User: The target is YaaA, an S4 domain-containing protein from the Terrabacteria group, and the binder is a nanobody. Where do they meet?

Target sequence, possibly one domain of the protein: MIKEIKLTSEYITLGQFLKKESIISSGGQAKWYLQDNPVLLNGIKENRRGKKLRSGDKLEINQETYELR

Starting nanobody: QWQLVESGGGLVQAGGSLRLSCTASGFTIRGLVNGWYRQTAGNEREWVAFILSRGIIFYADSVKGRFTISRDNAKNTVYLQMNSLKPEDTAVYYCATNRVGRRDPTTYWGQGTPVTVSS

Folding the sequences together gives this model.
Amino acid sequence: MIKEIKLTSEYITLGQFLKKESIISSGGQAKWYLQDNPVLLNGIKENRRGKKLRSGDKLEINQETYELR
Amino acid sequence: QWQLVESGGGLVQAGGSLRLSCTASGFTIRGLVNGWYRQTAGNEREWVAFILSRGIIFYADSVKGRFTISRDNAKNTVYLQMNSLKPEDTAVYYCATNRVGRRDPTTYWGQGTPVTVSS
């Protein structure tokens, strides 16, 4: 199942995305979460919570697919 | 010991076709995320097409309808069929593979295969 996520600004950081999608409870948890659970950004491992995500990006997190619009 | 080897690049006229191959050794590509990426001089590597762990495929807008990614698990090979090539497709093409949710930090990259599209 592909979840479509609409951006309201130019970008959202990976840490902000994790919180927004309730994958983590707070932004402070992002570093620890990503150490054990790197995501795939456009098919490439990404673990930096400050990574900017933009319209057109594709994420896979825990086998869930997200498309940023 | 994990190795990816790209082949099939070369010089082709605009409007022509090429088929890139990426053969893995030292591991099995079944169930892994595989993708094709390209890079021009002085620019960041950009994604072209990839297959996610559950088989979902994405194409970059600039190649939709012209390129097709596929994989042959028996040959341990990922393909990129490139049709209707344009000069702007000129780049070095790399394949890559990795897993989601593993502590392995490594995306494995091939050495790249150059593609030149002449007008």

Model: The site spans the target's Asp36, a loop stretch including Pro38, Leu40 and Asn42 through Lys45, and the strand residues Ile2, Lys58, Glu60 and Thr65. The nanobody meets it mainly with CDR2, CDR3 and framework side chains. Numbering is sequential along each chain and follows no antibody scheme. Every structure and outcome here is computed, not measured. Each mutant is compared with the reference, meaning the best design so far.

User: What happens with alanine in place of the binder's Pro105?

Model: The predicted effect is neutral, so the starting design remains the reference. In CDR3, proline only grazes the target's Lys45. Alanine rests against target Pro38 and Lys45 and hydrogen-bonds to that lysine through its backbone, while binder Val100 also reaches Pro38. The added contacts do not translate into a better ranking.

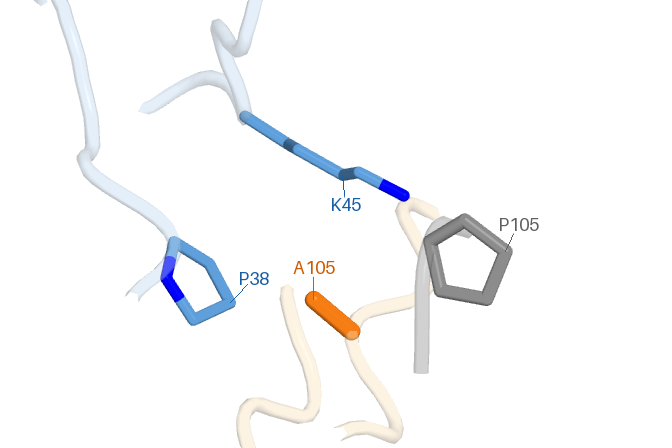
Alanine (orange) in place of Pro105 (gray) near target Pro38 and Lys45 (blue), with the old binder laid onto the new pose. The close-ups each come from a single predicted structure, whose polar contacts are dashed; the discussion ignores those that don't recur across predictions.

User: And histidine in place of the binder's Arg103?

Model: This mutant is favored by the calculation and becomes the reference. The CDR3 arginine forms a salt bridge with target Asp36, whereas histidine packs against that residue. Binder Arg54 also stops packing against target Gln63. A compact ring may suit this spot better than a long, flexible chain, though the contacts alone do not explain the gain.

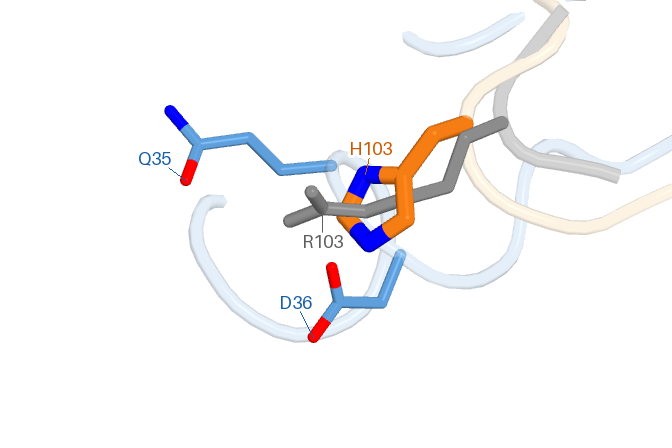
Histidine in place of Arg103, with target Gln35 and Asp36.

User: What about glutamine in place of the binder's Phe50?

Model: It ranks far worse. Phenylalanine, in CDR2, lies against the target's Asn42, Gly43 and Lys58. With glutamine, the prediction cannot place the nanobody reliably, so there are no new contacts to read. A flexible polar amide is probably a poor substitute for that nonpolar surface.

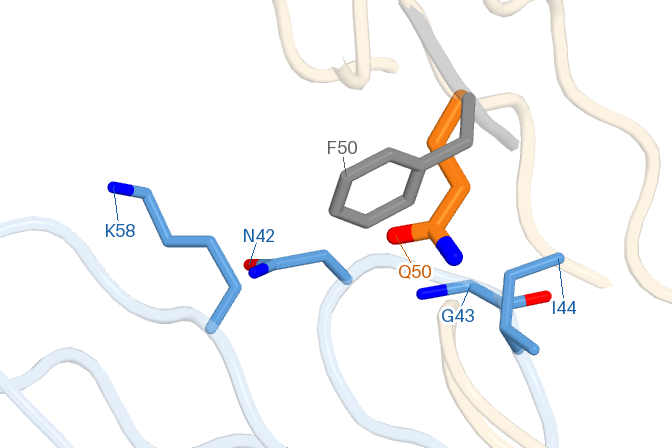
Glutamine in place of Phe50, laid onto the earlier design's pose, with target Asn42, Gly43, Ile44 and Lys58.

User: How does valine in place of the binder's Thr107 fare?

Model: It ranks about the same, and threonine stays. This CDR3 threonine only brushes the target's Ile44 and Lys45, while valine packs against Ile44. Elsewhere, gains and losses may cancel: for example, binder Trp47 gains contact with target Lys58, but binder Tyr37 loses its hydrogen bond to the backbone of target Gly43.

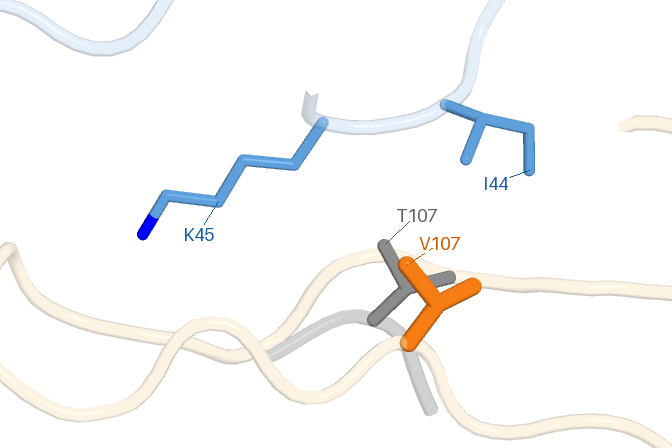
Valine in place of Thr107, beside target Ile44 and Lys45.

User: Suppose the binder has glycine in place of Arg54 and glutamine in place of Phe58?

Model: The pair is strongly disfavored by the calculation. In the reference's CDR2, Arg54 hydrogen-bonds to the backbone of target Gln63, and Phe58 covers target Ile2, Lys58 and Thr65. No dependable complex emerges for the mutant. Glycine may loosen the loop and glutamine removes a nonpolar ring, but their effects cannot be separated.

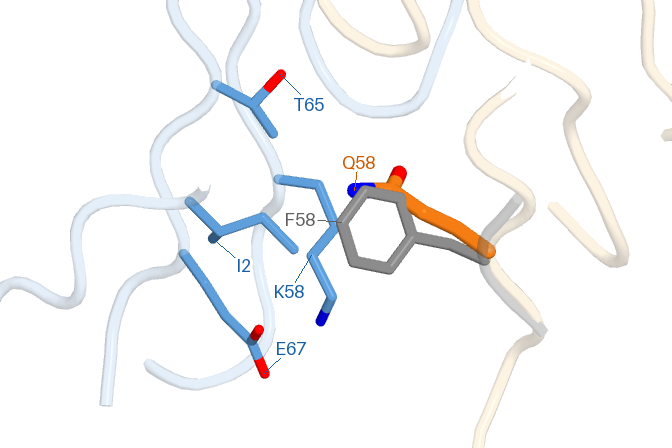
Glutamine in place of Phe58, laid onto the earlier design's pose, with target Ile2, Lys58, Thr65 and Glu67.

User: What does threonine in place of the binder's Ser53 do?

Model: The predicted effect is strongly negative. This CDR2 serine hydrogen-bonds to target Glu60 through both its backbone and its side chain. Threonine keeps a hydroxyl, yet the mutant's position on the target becomes uncertain. Its extra methyl group may leave too little room for that paired arrangement.

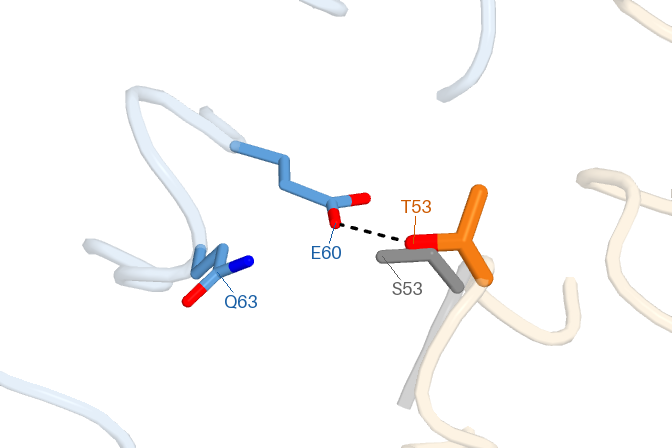
Threonine in place of Ser53, with target Glu60 and Gln63.

User: How about tryptophan in place of Phe58 with leucine in place of Asp104 on the binder?

Model: Together they rank worse. Tryptophan keeps contact with target Ile2 and Lys58 but trades Thr65 for Glu67. In CDR3, leucine retains the backbone hydrogen bond to target Lys45 but, being uncharged, loses aspartate's salt bridge to it. Other packing shifts too, and either mutation could be responsible.

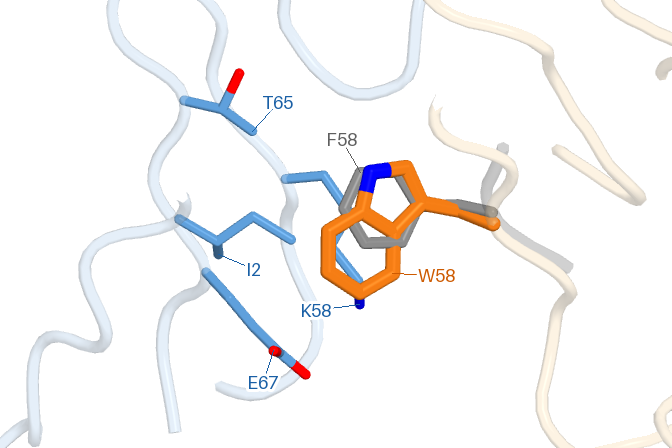
Tryptophan in place of Phe58, with target Ile2, Lys58, Thr65 and Glu67.

User: And leucine in place of the binder's Ile56?

Model: That is computed to be unfavorable. The CDR2 isoleucine touches target Ile2, and leucine touches both Ile2 and Thr65, so lost contact is not the explanation. Isoleucine branches at the beta carbon, right beside the backbone, and that shape may suit the loop better.

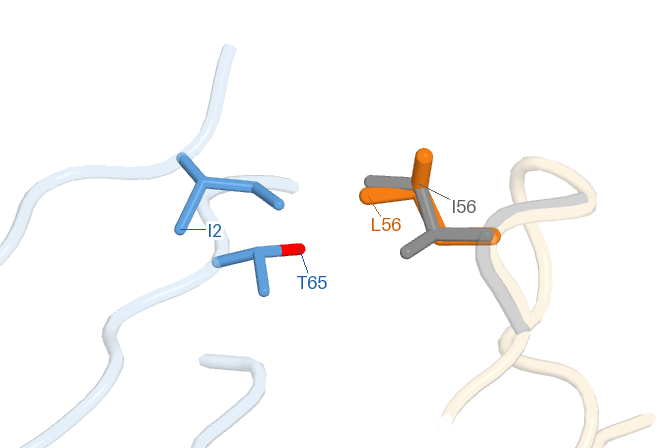
Leucine in place of Ile56, near target Ile2 and Thr65.

User: What follows from histidine in place of the binder's Asn98?

Model: The mutant ranks far worse. Asparagine, in CDR3, sits against target Leu40 and hydrogen-bonds to the backbone of target Gly43. Histidine yields no trustworthy binding arrangement, perhaps because its ring is too bulky so close to the target's loop.

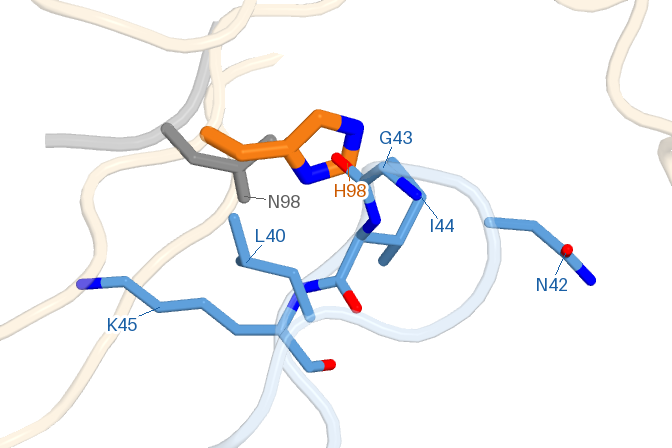
Histidine in place of Asn98, laid onto the earlier design's pose, with target Leu40 and Asn42 through Lys45.

User: What about threonine in place of the binder's Ile56?

Model: The predicted effect is negative. Threonine hardly reaches target Ile2, which isoleucine packs against. Binder Tyr37 also loses its hydrogen bond to target Gly43, although binder Trp47 gains contact with target Lys58. Threonine is beta-branched too, so nonpolar character seems to matter alongside shape.

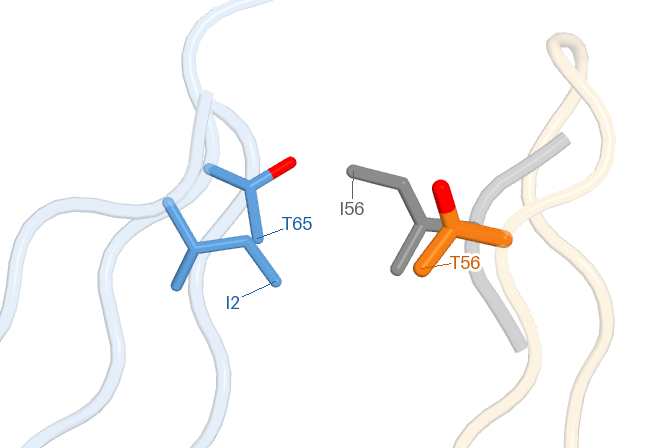
Threonine in place of Ile56, near target Ile2 and Thr65.

User: How does the binder do with tyrosine in place of Phe58 and tryptophan in place of Asn98?

Model: This is computed to be highly unfavorable. The reference's contacts, from Phe58 to the target's strands and from Asn98 to target Leu40 and Gly43, give way to an unreliable model. Crowding at binder position 98 would agree with the histidine result, but tyrosine's added hydroxyl may also contribute.

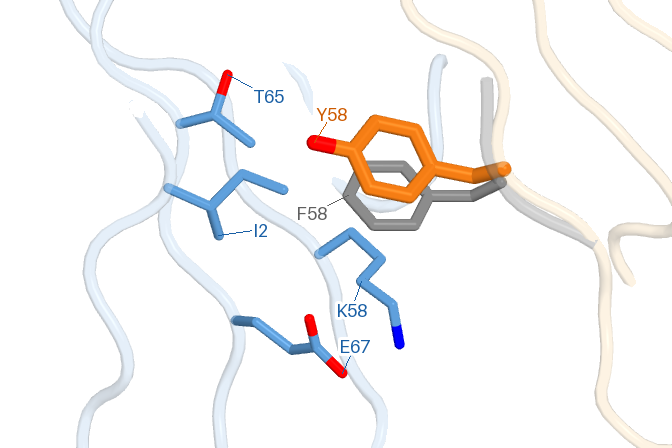
Tyrosine in place of Phe58, laid onto the earlier design's pose, with target Ile2, Lys58, Thr65 and Glu67.

User: And with leucine in place of Phe50 and threonine in place of Asn98?

Model: The mutant ranks better, and both mutations enter the reference. Leucine keeps phenylalanine's packing against target Asn42 and Lys58, though not Gly43. Threonine, like asparagine, touches target Leu40 and hydrogen-bonds to the Gly43 backbone. Binder Trp47 gains a hydrogen bond to target Asn42 and contact with Lys58, while binder Tyr37 and Leu52 give up some contacts. The smaller side chains may let the surfaces settle differently, but neither can be credited alone.

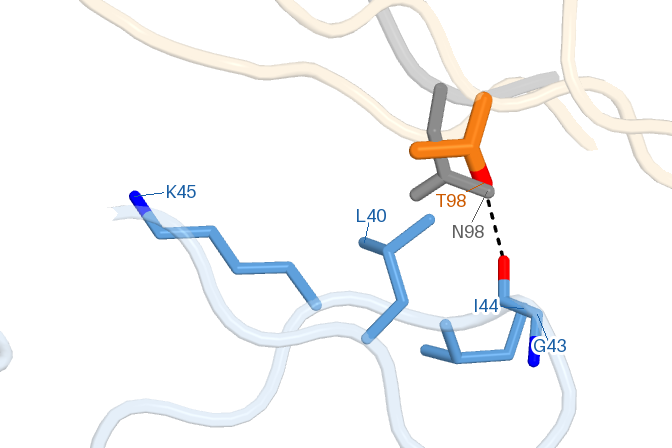
Threonine in place of Asn98, with target Leu40, Gly43, Ile44 and Lys45.

User: What does alanine in place of the binder's Pro105 do on this reference?

Model: Here the predicted effect is positive, and this mutant becomes the reference. Proline now packs against target Pro38 and Lys45. Alanine keeps the Lys45 contact and adds a backbone hydrogen bond to it. Binder Val100 picks up Pro38, and binder Thr107 bonds to the Lys45 backbone. Removing proline's ring may let CDR3 adjust, but the earlier neutral result suggests that the benefit depends on the surrounding residues.

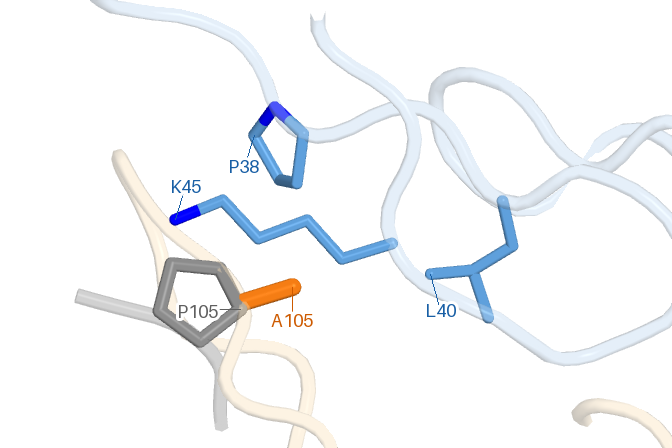
Alanine in place of Pro105, with target Pro38, Leu40 and Lys45.

User: What if the binder has asparagine in place of Phe58 and threonine in place of Asp104?

Model: The combination is disfavored by the calculation. Asparagine keeps contact with target Lys58 but loses Ile2 and Thr65. Binder Asp104 only skims target Pro38 in this reference, whereas threonine hydrogen-bonds to target Lys45. Lost nonpolar packing plausibly outweighs the new bond, though the mutations are not isolated.

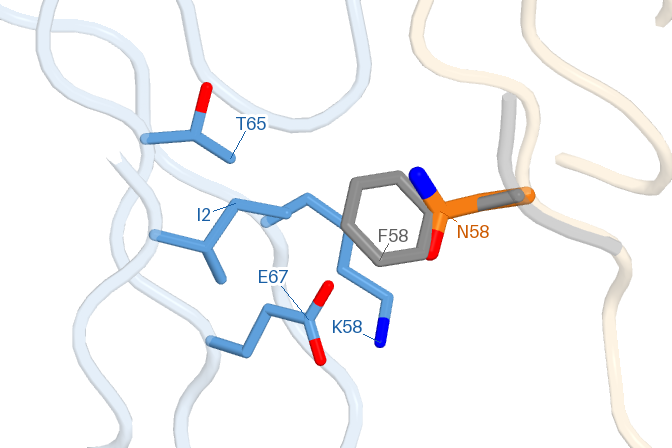
Asparagine in place of Phe58, with target Ile2, Lys58, Thr65 and Glu67.

User: And isoleucine in place of the binder's Phe58, on its own?

Model: It ranks worse. Isoleucine touches target Lys58 without reaching Ile2 or Thr65, and binder Leu50 loses its own contact with that lysine. Being hydrophobic is apparently not enough here; the reach and flat face of the phenyl ring seem to count.

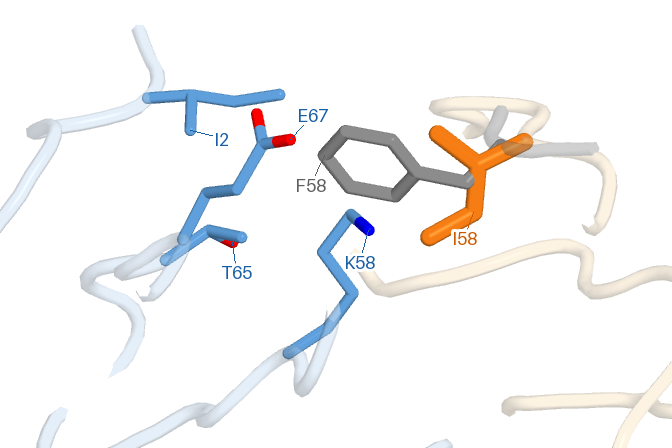
Isoleucine in place of Phe58, with target Ile2, Lys58, Thr65 and Glu67.

User: How about alanine in place of Leu52 and glutamate in place of Ala105 on the binder?

Model: The predicted effect is large and negative. In CDR2, Leu52 makes only glancing contacts, and alanine merely brushes target Glu60. Glutamate lies against target Pro38 and Lys45, but it lacks Ala105's backbone hydrogen bond and forms no salt bridge with the lysine. Binder Thr107 also loses its hold on target Ile44 and Lys45. A disturbed CDR3 could explain this, as could a lost supporting role for Leu52.

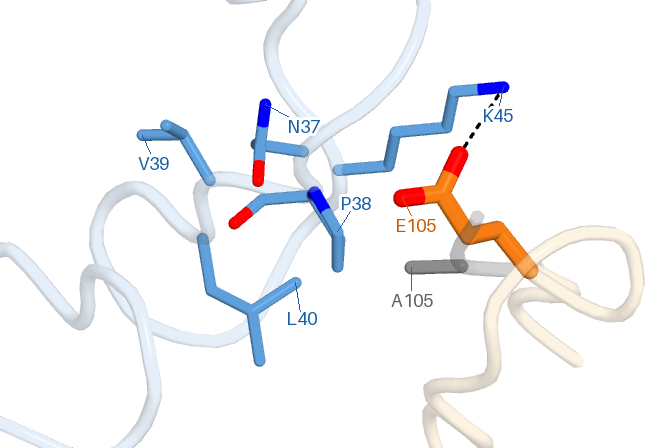
Glutamate in place of Ala105, with target Asn37 through Leu40 and Lys45.

User: What happens with threonine in place of the binder's Leu50?

Model: It is heavily disfavored by the calculation. Threonine trades leucine's packing against target Asn42 and Lys58 for a hydrogen bond to the Asn42 backbone. Binder Trp47 loses contact with Lys58, and binder Ser53 no longer bonds to target Glu60. Together with the glutamine result, this suggests that nonpolar bulk here supports the neighboring interface.

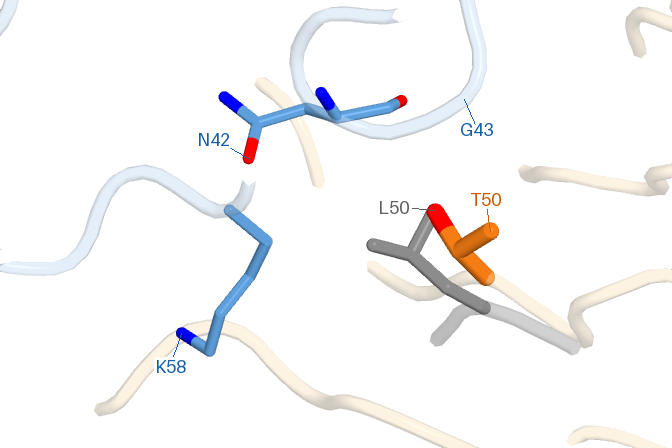
Threonine in place of Leu50, with target Asn42, Gly43 and Lys58.

User: And valine in place of the binder's Ile56?

Model: The mutation is computed to be roughly neutral, so isoleucine stays. Valine preserves the packing against target Ile2, although binder Thr107 loses its contacts with target Ile44 and Lys45. Valine is both nonpolar and beta-branched, which may be why it is tolerated where leucine and threonine are not.

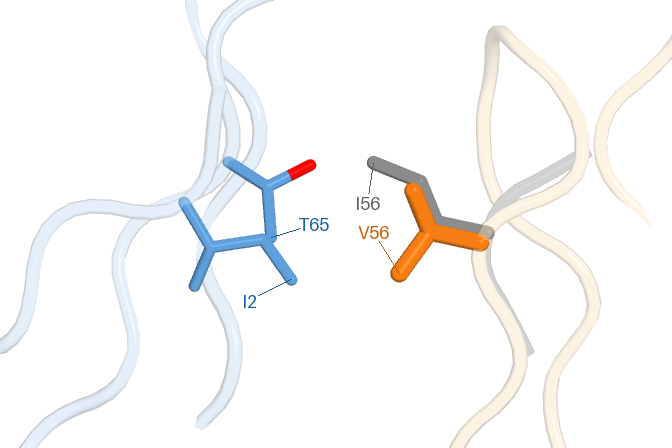
Valine in place of Ile56, near target Ile2 and Thr65.

User: Which design ranks best overall?

Model: It is the nanobody with leucine in place of Phe50, threonine in place of Asn98, histidine in place of Arg103 and alanine in place of Pro105. It ranks far better than the start, and its interface is predicted with confidence.

Its sequence: QWQLVESGGGLVQAGGSLRLSCTASGFTIRGLVNGWYRQTAGNEREWVALILSRGIIFYADSVKGRFTISRDNAKNTVYLQMNSLKPEDTAVYYCATTRVGRHDATTYWGQGTPVTVSS

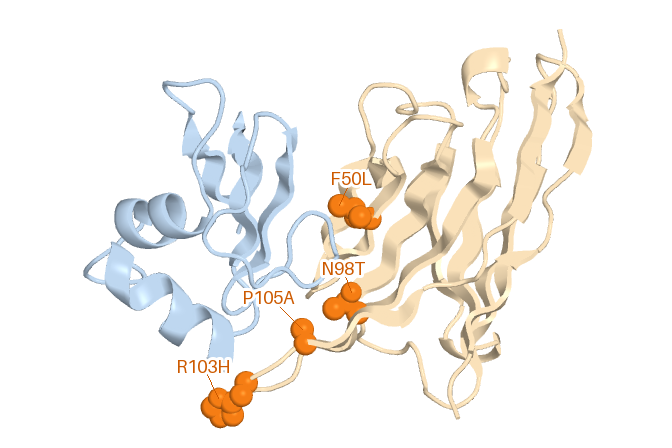
The whole final complex, with the target pale blue, the binder pale orange and the side chains that differ from the start as orange spheres.

User: So what does this target want from a binder?

Model: In the binder's CDR2, the predictions favor a sizable nonpolar residue such as leucine at 50, against target Asn42 and Lys58, and serine at 53, bonded to target Glu60. They also favor isoleucine or valine at 56, beside target Ile2, and phenylalanine at 58, spanning target Ile2, Lys58 and Thr65.

In CDR3, they favor a compact hydrogen-bonding residue at 98 for the backbone of target Gly43, histidine at 103 against target Asp36 and, with the other retained mutations present, alanine at 105 beside target Lys45. The binder's Val33, Tyr37, Trp47, Val100, Thr107 and Trp109 complete the modelled surface around the target's loop.

The predictions argue against polar residues at binder positions 50 and 56, leucine at 56, extra bulk at 53, rings at 98 and replacing Phe58. They also disfavor alanine at 52 combined with glutamate at 105. Overall, they appear to favor side chains of fitting size and shape over simply adding contacts.